# Designing a minibinder for an ArsR family regulator

How can a small protein cover greasy side chains, satisfy an exposed strand edge and accommodate nearby charges all at once? That is the problem posed by this site on an ArsR family transcriptional regulator from Limnoglobus roseus. Nothing here rests on a binding experiment: every structure and outcome is a prediction.

Target sequence: MADNKPTPTDDRRLSEQLGAVAEPTRLRIIRLLTSGPRSVGQIADGVKVEMVNASHHLRLLTRAGVLTDTKKGRHVEYRFADGVFEPATGGPHLGTLHLDSCRLTIEG

Starting binder sequence: DDDDYNVMADIDIEVDEDGDVEVEVEAFDKDGDQVDLDIDVEIDEDDRTATITVGDLTFEFDLNSIRGFLDAVVYFNQ

A model of the two together, with the target as the first chain:
Amino acid sequence: MADNKPTPTDDRRLSEQLGAVAEPTRLRIIRLLTSGPRSVGQIADGVKVEMVNASHHLRLLTRAGVLTDTKKGRHVEYRFADGVFEPATGGPHLGTLHLDSCRLTIEG
Amino acid sequence: DDDDYNVMADIDIEVDEDGDVEVEVEAFDKDGDQVDLDIDVEIDEDDRTATITVGDLTFEFDLNSIRGFLDAVVYFNQ
């Protein structure tokens, strides 16, 4: 076994956040949500996965603090948590995700 | 093949007790072979930021918030 030292608690949190966002399906969900809130069904259709798979990804993104969910009547909508997404003011990218100690630029 | 990754990037950032920073980024294809990808690492000591560009992704890390080291794995298509 290689000698692996555990990361400090704060660095472990950031590493877990990065793992949640840096996955192809979750990045597609993020790109979809840059244009506004969506239901689970709209997300599943938009990224072409089954509803249960979309729900799994959304749960991971919500646990990481990237997304939040809101009840709209009998439906649940997902959107970026407050302060996380900063829309682009111009240029080729869609915006920036503000994570704990990292900013991730989303290209369009 | 937009849903499949073709690059895995391993990002390692270490900040020692004096605040000195080392950044290493390695990229691998799906077979696990190391690839020579356009990876740009810029360290701004005055702003205490590390900017890492891998493919379409740009990460900007706040070095004042890293206590020790950070190891992250990123999957993407380019």

The 78-residue binder begins with Thr58, Glu60 and Asp62 of its fifth strand paired, backbone to backbone, with target Thr105, Arg103 and Ser101. Its sixth strand runs along the target from Asp11 to Ala22. Each round mutates the current lead, the best binder so far, and the mutations carry forward only if the variant outranks it.

## Glu60Arg and Phe69Leu

What happens when binder Glu60, salt-bridged to target Arg103, reverses its charge, while Phe69, which grazes target Asp11, becomes leucine?

Computed binding goes down, and the starting design remains the current lead. The variant has no reliable placement on the target. Replacing an attractive ion pair with two neighbouring positive charges is a likely cause, though the leucine may contribute.

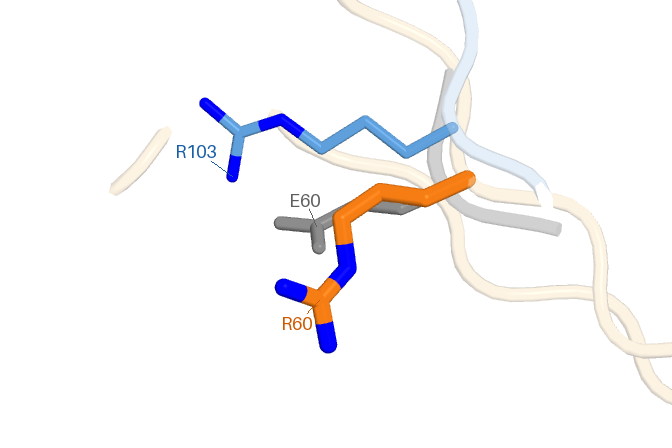
Glu60Arg is shown beside target Arg103, with the old side chain gray, the new one orange and the target blue. Dashes in these pictures mark polar contacts in a single prediction; some don't hold up in repeat predictions, and the text doesn't count them.

## Asp56Gly and Asp71Glu

Binder Asp56 lies at the fringe of target Glu107, and Asp71 makes a backbone hydrogen bond to target Ser15. What comes of removing the first side chain and lengthening the second?

Predicted binding is improved, and both mutations enter the current lead. The contacts at these positions stay the same, so they do not explain the gain. Glycine may ease the loop's turn or relieve repulsion from target Glu107.

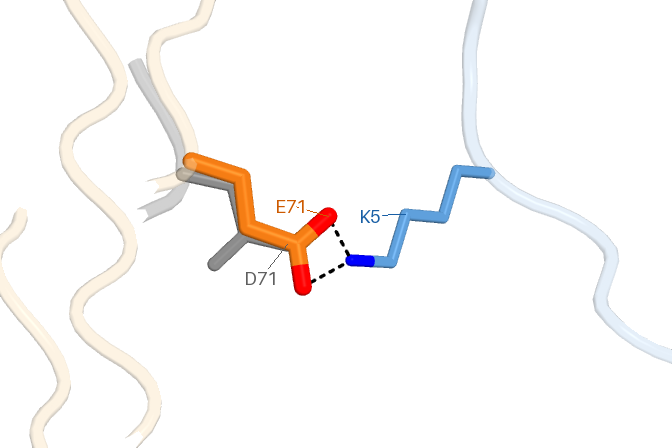
Asp71Glu is shown with target Lys5.

## Tyr5Val and Arg67His

Binder Tyr5 rests against target Pro24, while Arg67 has no lasting partner in the current lead. How do valine and histidine fare in their places?

The variant is a poorer predicted binder and is set aside. The binder shifts, Val5 makes no stable contact, and binder Tyr75 leaves target Glu23. His67 only brushes target Pro6 and Asp11. Aromatic rings stack well on proline, and valine may be too short to substitute.

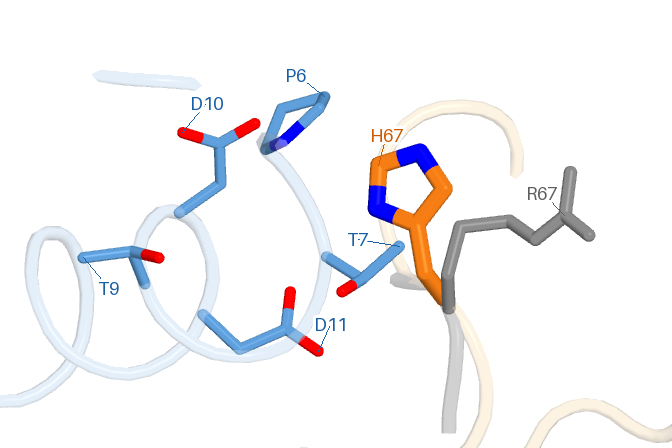
Arg67His appears with target Pro6, Thr7, Thr9, Asp10 and Asp11.

## Phe61His and Asp62His

Can histidine replace both binder Phe61, nestled among target Leu14, Leu18 and Cys102, and Asp62, the backbone partner of target Ser101?

The pair is predicted to be very damaging, and no dependable complex emerges. A polar imidazole is probably a poor match for the greasy patch that phenylalanine covers, although this round cannot separate the two mutations.

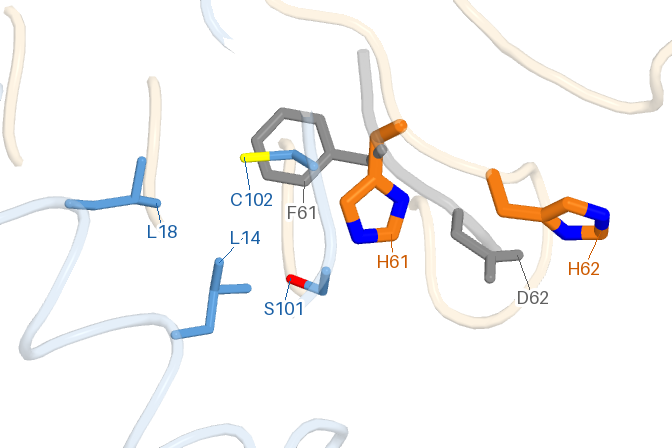
Phe61His and Asp62His are drawn with target Leu14, Leu18, Ser101 and Cys102.

## Phe69Tyr and Leu70Ala

In the current lead, Phe69 leans on target Pro8, and Leu70 on target Leu14 and Ser15. What if the ring gains a hydroxyl and the leucine shrinks to alanine?

Computed binding goes down sharply, leaving the binder's position uncertain. Alanine presumably covers too little of target Leu14, and the hydroxyl may carry a cost of its own.

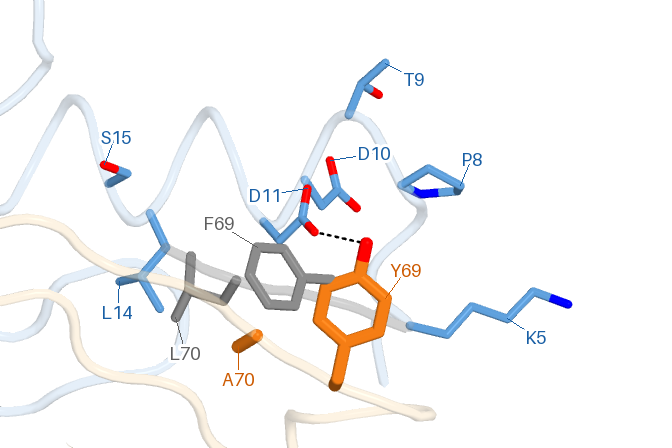
Phe69Tyr and Leu70Ala appear with target residues including Pro8, Asp11, Leu14 and Ser15.

## Glu60Ile, Asp62Gly and Phe69Leu

Binder Glu60 and Asp62 pair with target Arg103 and Ser101, and Phe69 meets target Pro8. What is the effect of giving up both acids and the ring?

This variant is predicted to bind far worse, and its contacts cannot be trusted. Isoleucine suits a strand but cannot form the salt bridge to target Arg103, while flexible glycine may loosen the paired backbone.

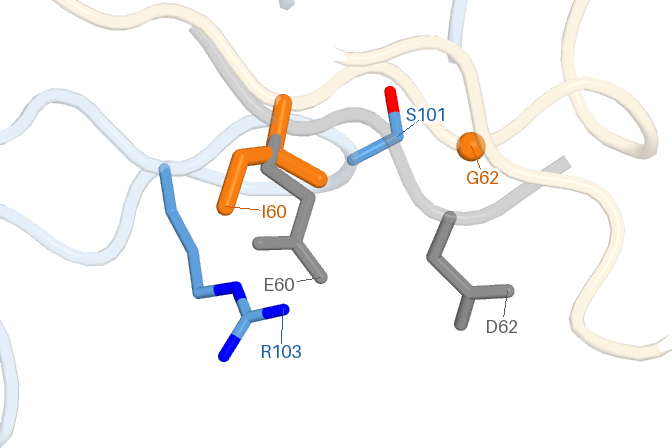
Glu60Ile and Asp62Gly are shown with target Ser101 and Arg103.

## Glu24Lys and Phe69Tyr

Binder Glu24, on the second strand, has no regular contact with the target. What follows when it becomes lysine and Phe69, against target Pro8, becomes tyrosine?

Predicted binding is greatly reduced, with no well-defined complex. Phe69Tyr is now common to two large losses, which casts suspicion on the hydroxyl, but the charge reversal could also disturb the binder's own sheet.

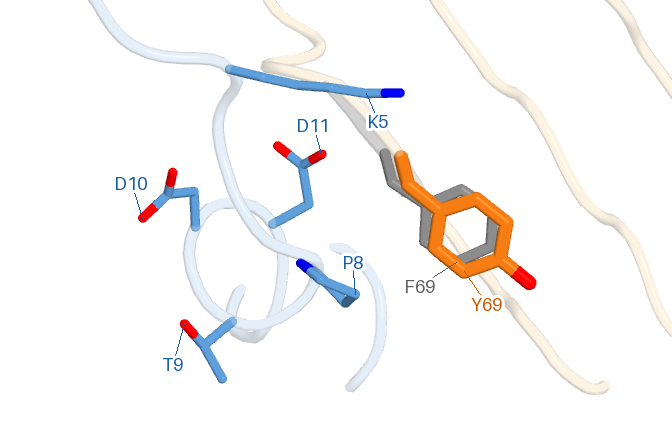
Phe69Tyr is drawn with target Lys5, Pro8, Thr9, Asp10 and Asp11.

## Asp1Leu, Asp62Pro and Leu70Ile

Binder Asp1 skims target His56, Asp62 hydrogen-bonds to target Ser101, and Leu70 lies on target Leu14 and Ser15. How do leucine, proline and isoleucine compare?

They make a much poorer predicted binder, with no settled orientation. Proline is the chief suspect, since it lacks the amide hydrogen used in strand pairing and restricts the backbone. Isoleucine's branching may also fit less well.

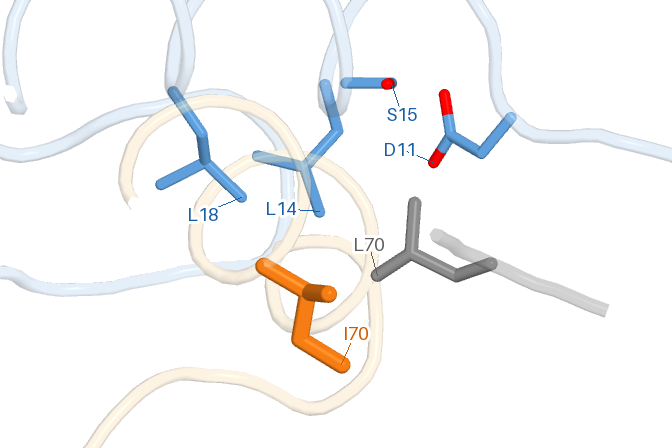
Leu70Ile is shown near target Asp11, Leu14, Ser15 and Leu18, with the variant laid onto the earlier design's pose.

## Phe69Asn and Leu70Arg

What do polar side chains do in place of binder Phe69, on target Pro8, and Leu70, on target Leu14 and Ser15?

Computed binding falls steeply, and the model cannot place the binder with any certainty. Although the target has acids nearby that might welcome arginine, losing two adjacent hydrophobic side chains probably outweighs any such attraction.

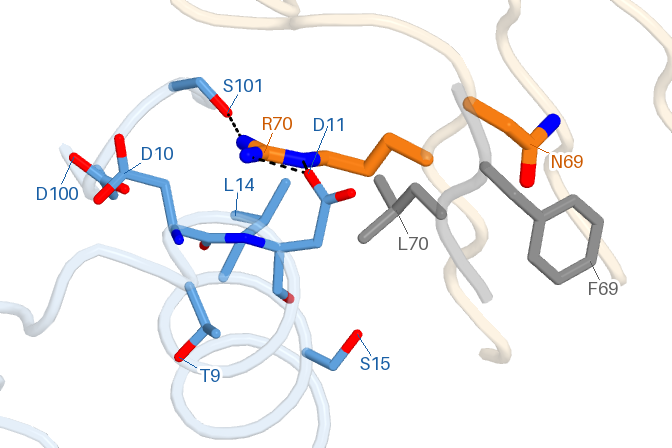
Leu70Arg and Phe69Asn appear with target residues including Asp10, Asp11, Leu14 and Asp100.

## Glu60Tyr and Asn77Met

Binder Glu60 forms an ion pair with target Arg103, and Asn77 just reaches target Pro24. How does the design respond to tyrosine and methionine there?

It is predicted to bind much worse, and no credible arrangement is found. Tyrosine can stack against arginine, but it offers no opposite charge. Every replacement of Glu60 so far accompanies a loss, which suggests that the salt bridge matters, though none is tested alone.

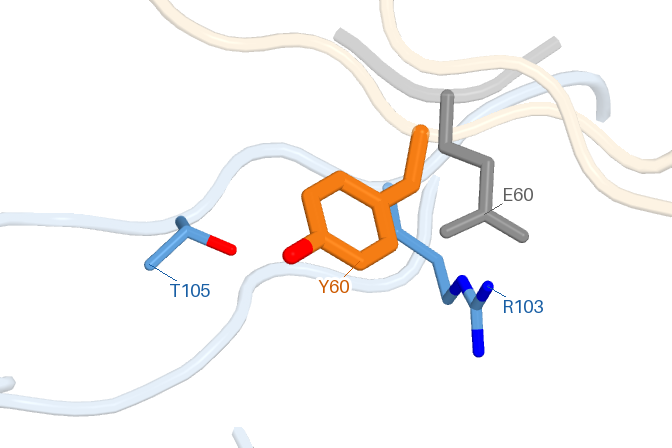
Glu60Tyr is shown with target Arg103 and Thr105.

## Gly56Tyr and Gly68Ala

What happens when two binder loop glycines gain side chains, with Gly56 lightly touching target Glu107 and Gly68 lacking a consistent partner?

The mutations are predicted to be strongly damaging, and the binding geometry is unresolved. The old contacts say little about why. Glycine allows backbone angles that other residues resist, so either loop may become strained.

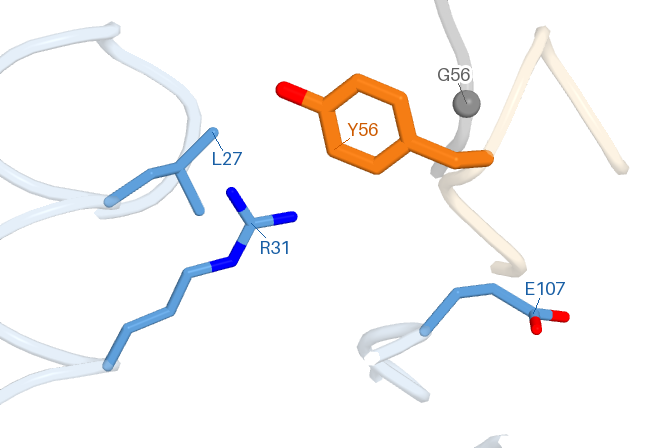
Gly56Tyr is drawn with target Leu27, Arg31 and Glu107.

## Leu70Phe, Tyr75Phe and Phe76Leu

Binder Leu70 contacts target Leu14 and Ser15, Tyr75 bonds to the backbone of target Ala22 and rests on target Glu23, and Phe76 grazes target Pro24. What does redistributing their bulk do?

Computed binding goes up, and all three mutations join the current lead. Phe70 keeps leucine's partners and adds target Asp11 and Leu18. Phe75 retains its contacts and also presses against target Ala22. Leu76 stays peripheral, while binder Asn77 settles onto target Pro24. Fuller coverage of the target helix probably helps, but no single mutation can be credited.

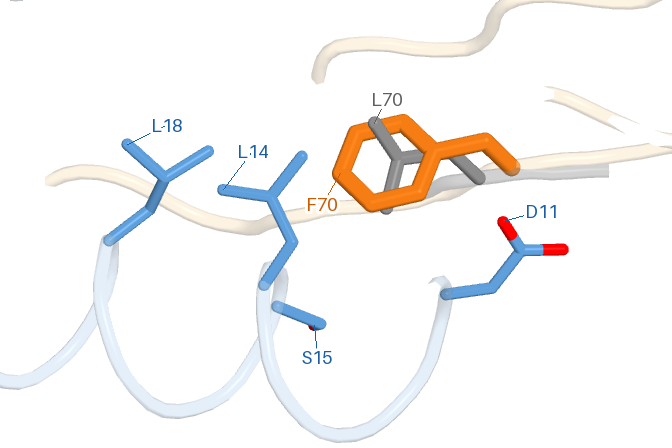
Leu70Phe appears with target Asp11, Leu14, Ser15 and Leu18.

## Tyr5Phe and Leu57Phe

Does phenylalanine suit the places of binder Tyr5, on target Pro24, and Leu57, on target Leu27?

Predicted binding is severely reduced, without a trustworthy complex to inspect. A rigid ring may be too bulky beside target Leu27, or the tyrosine hydroxyl may have a role that its contacts do not reveal.

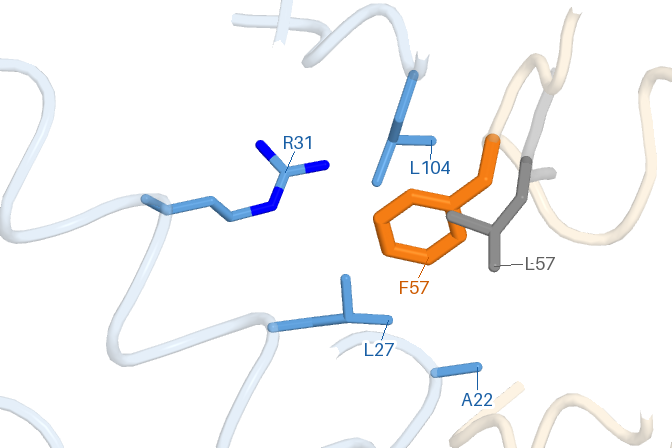
Leu57Phe is shown with target Ala22, Leu27, Arg31 and Leu104.

## Asp2Ser, Phe59Ala and Ile66Val

Binder Phe59 spans target Leu18, Ala22, Cys102 and Leu104, whereas Asp2 and Ile66 only brush target His57 and Asp11, respectively. What if all three get smaller?

The result is a far poorer predicted binder whose placement is in doubt. Phe59 bridges the target's helix and strand, so cutting it to a methyl group probably leaves a cavity at the centre of the interface.

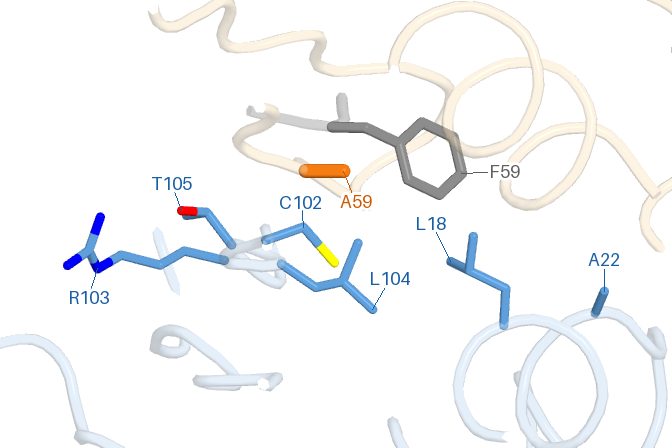
Phe59Ala is drawn with target residues including Leu18, Ala22, Cys102 and Leu104.

## Phe69Leu and Leu76His

Binder Phe69 and Leu76 now make only glancing contact with target Asp11 and Pro24, respectively. What comes of leucine and histidine in these spots?

Computed binding goes down a long way. Both new residues keep those light contacts, but binder Asp4 loses its salt bridge to target Arg28. The local contacts do not account for so large a drop; these side chains may help hold the sixth strand in shape.

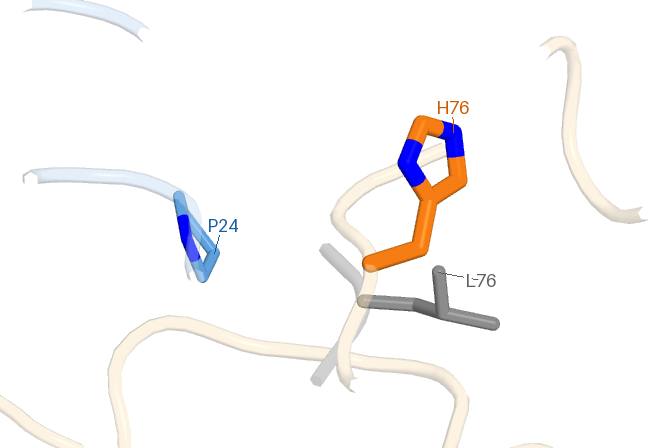
Leu76His is shown beside target Pro24.

## Phe59Trp, Phe75Trp and Leu76Lys

Binder Phe59 sits between target Leu18 and Leu104, Phe75 against target Ala22 and Glu23, and Leu76 at the edge of target Pro24. How do two tryptophans and a lysine fare?

The combination is predicted to be highly damaging and yields no convincing bound structure. Tryptophan may overfill the space that alanine underfills at position 59, although either accompanying mutation could also be responsible.

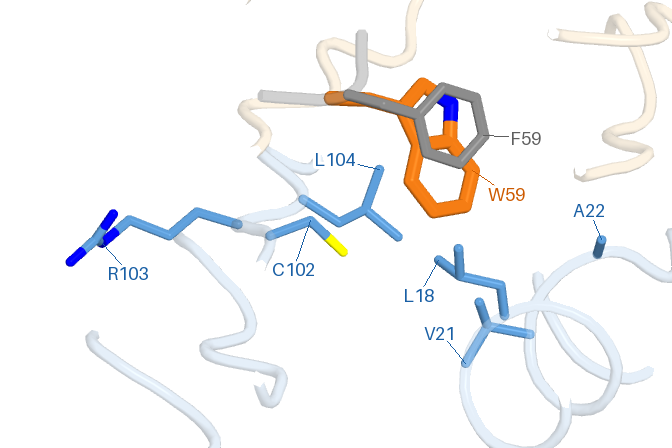
Phe59Trp appears with target residues including Leu18, Val21, Ala22 and Leu104.

## Leu57Phe and Phe70Glu

What if binder Leu57, next to target Leu27, gains a ring, while Phe70, covering target Asp11, Leu14, Ser15 and Leu18, becomes an acid?

The variant is predicted to bind far worse. Phe57 reaches target Leu27 and Leu104, but Glu70 merely skims target Ser15. The binder shifts, gaining contacts through Ile66 and Arg67 while its Asp4, Tyr5 and Phe59 let go of target Arg28, Pro24 and Ala22, respectively. A carboxylate is probably unwelcome beside the target's leucines and Asp11.

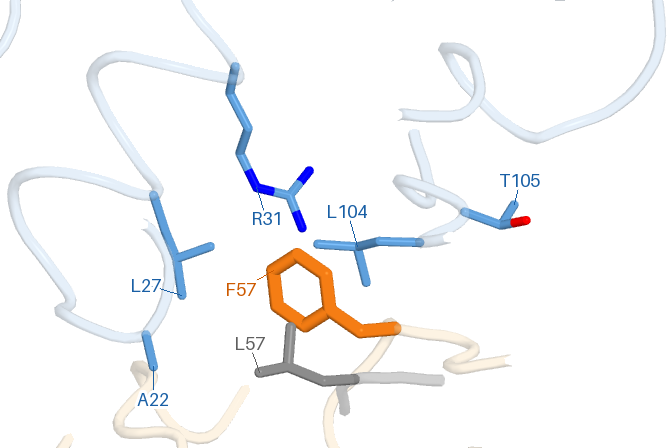
Leu57Phe is drawn with target Ala22, Leu27, Arg31, Leu104 and Thr105.

## Asp1Thr, Phe61Ile and Phe75Tyr

Binder Asp1 grazes target His56 and His57, Phe61 lies against target Leu14, Leu18 and Cys102, and Phe75 meets target Ala22 and Glu23. What do threonine, isoleucine and tyrosine change?

Predicted binding is much reduced. Thr1 has no steady partner, Ile61 keeps only target Leu14, and Tyr75 holds its backbone bond but moves its packing to target Pro24. Binder Phe59 and Glu71 also lose contacts, while Ser65 and Ile66 gain some. Since histidine at position 61 also accompanies a loss, that site probably needs both reach and hydrophobicity.

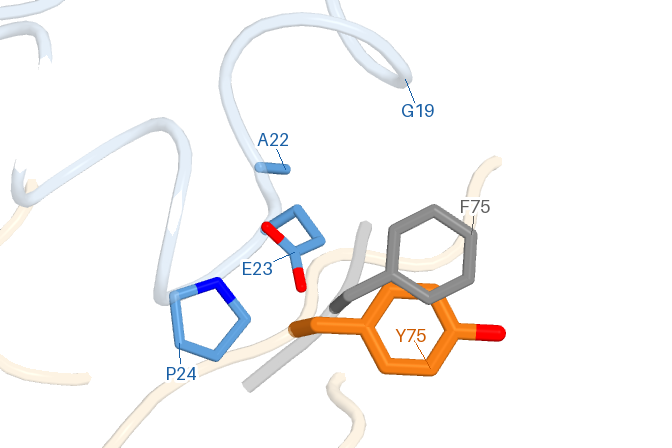
Phe75Tyr is shown with target Gly19, Ala22, Glu23 and Pro24.

## Ser65Lys and Val74Ile

Binder Ser65 lightly touches target Asp11 and Ser101, and Val74 rests on target Ala22. What follows from a positive charge at the first and an extra carbon at the second?

The pair is predicted to be advantageous and is kept. Lys65 brushes target Asp100 and Ser101, Ile74 stays on target Ala22, and binder Phe70 loses its packing against target Asp11. Attraction to target Asp100 or a snugger isoleucine might explain the gain, but no new salt bridge appears and the contacts do not settle it.

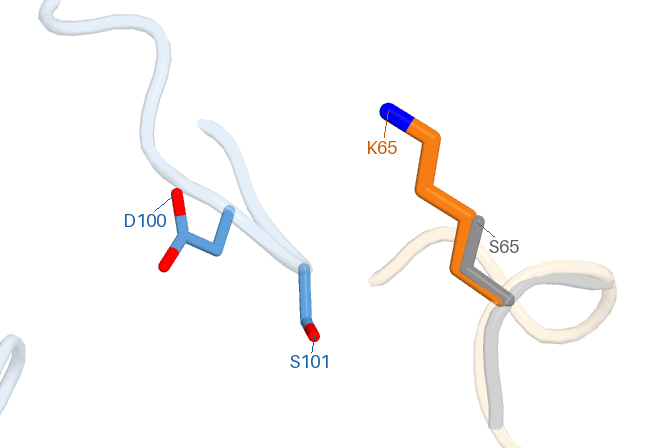
Ser65Lys appears with target Asp100 and Ser101, with the old binder laid onto the new pose.

## The resulting design

The best design carries Asp56Gly, Ser65Lys, Leu70Phe, Asp71Glu, Val74Ile, Tyr75Phe and Phe76Leu. It is a far better predicted binder than the starting design, and its interface is modelled with confidence.

Final sequence: DDDDYNVMADIDIEVDEDGDVEVEVEAFDKDGDQVDLDIDVEIDEDDRTATITVGGLTFEFDLNKIRGFFEAVIFLNQ

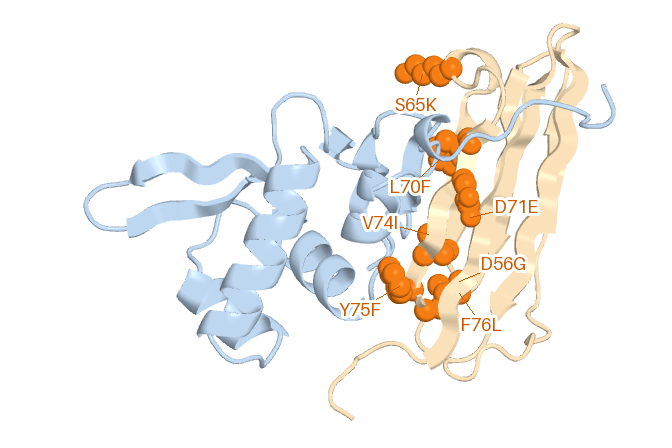
The whole final complex shows the target in pale blue and the binder in pale orange, with side chains that differ from the start as orange spheres.

## What does this target want from a binder?

The predictions favor a paired strand with a hydrophobic face. Binder Thr58, Glu60 and Asp62 bond to the backbone of target Thr105, Arg103 and Ser101, with the acid at position 60 also matching the arginine's charge. Between them, binder Phe59 and Phe61 cover target Leu18, Cys102 and Leu104, while Leu57 meets target Leu27.

Along the target helix, they favor phenylalanine at binder positions 70 and 75, with Ala72 on target Leu18 and Ile74 on target Ala22. Binder Glu71 adds backbone bonds to target Arg13 and Ser15. At the rim, binder Tyr5 and Asn77 rest on target Pro24, and binder Asp4 forms a salt bridge with target Arg28.

Because the mutations come in groups, the cautions are inferences. The predictions argue against resizing Phe59, putting smaller or polar residues at binder positions 61 and 70, removing the acids at 60 and 62, enlarging Leu57, making position 76 polar, or adding bulk to the loop glycines. They also favor keeping binder Phe69: it makes little contact with the target, yet every variant that replaces it is predicted to bind worse.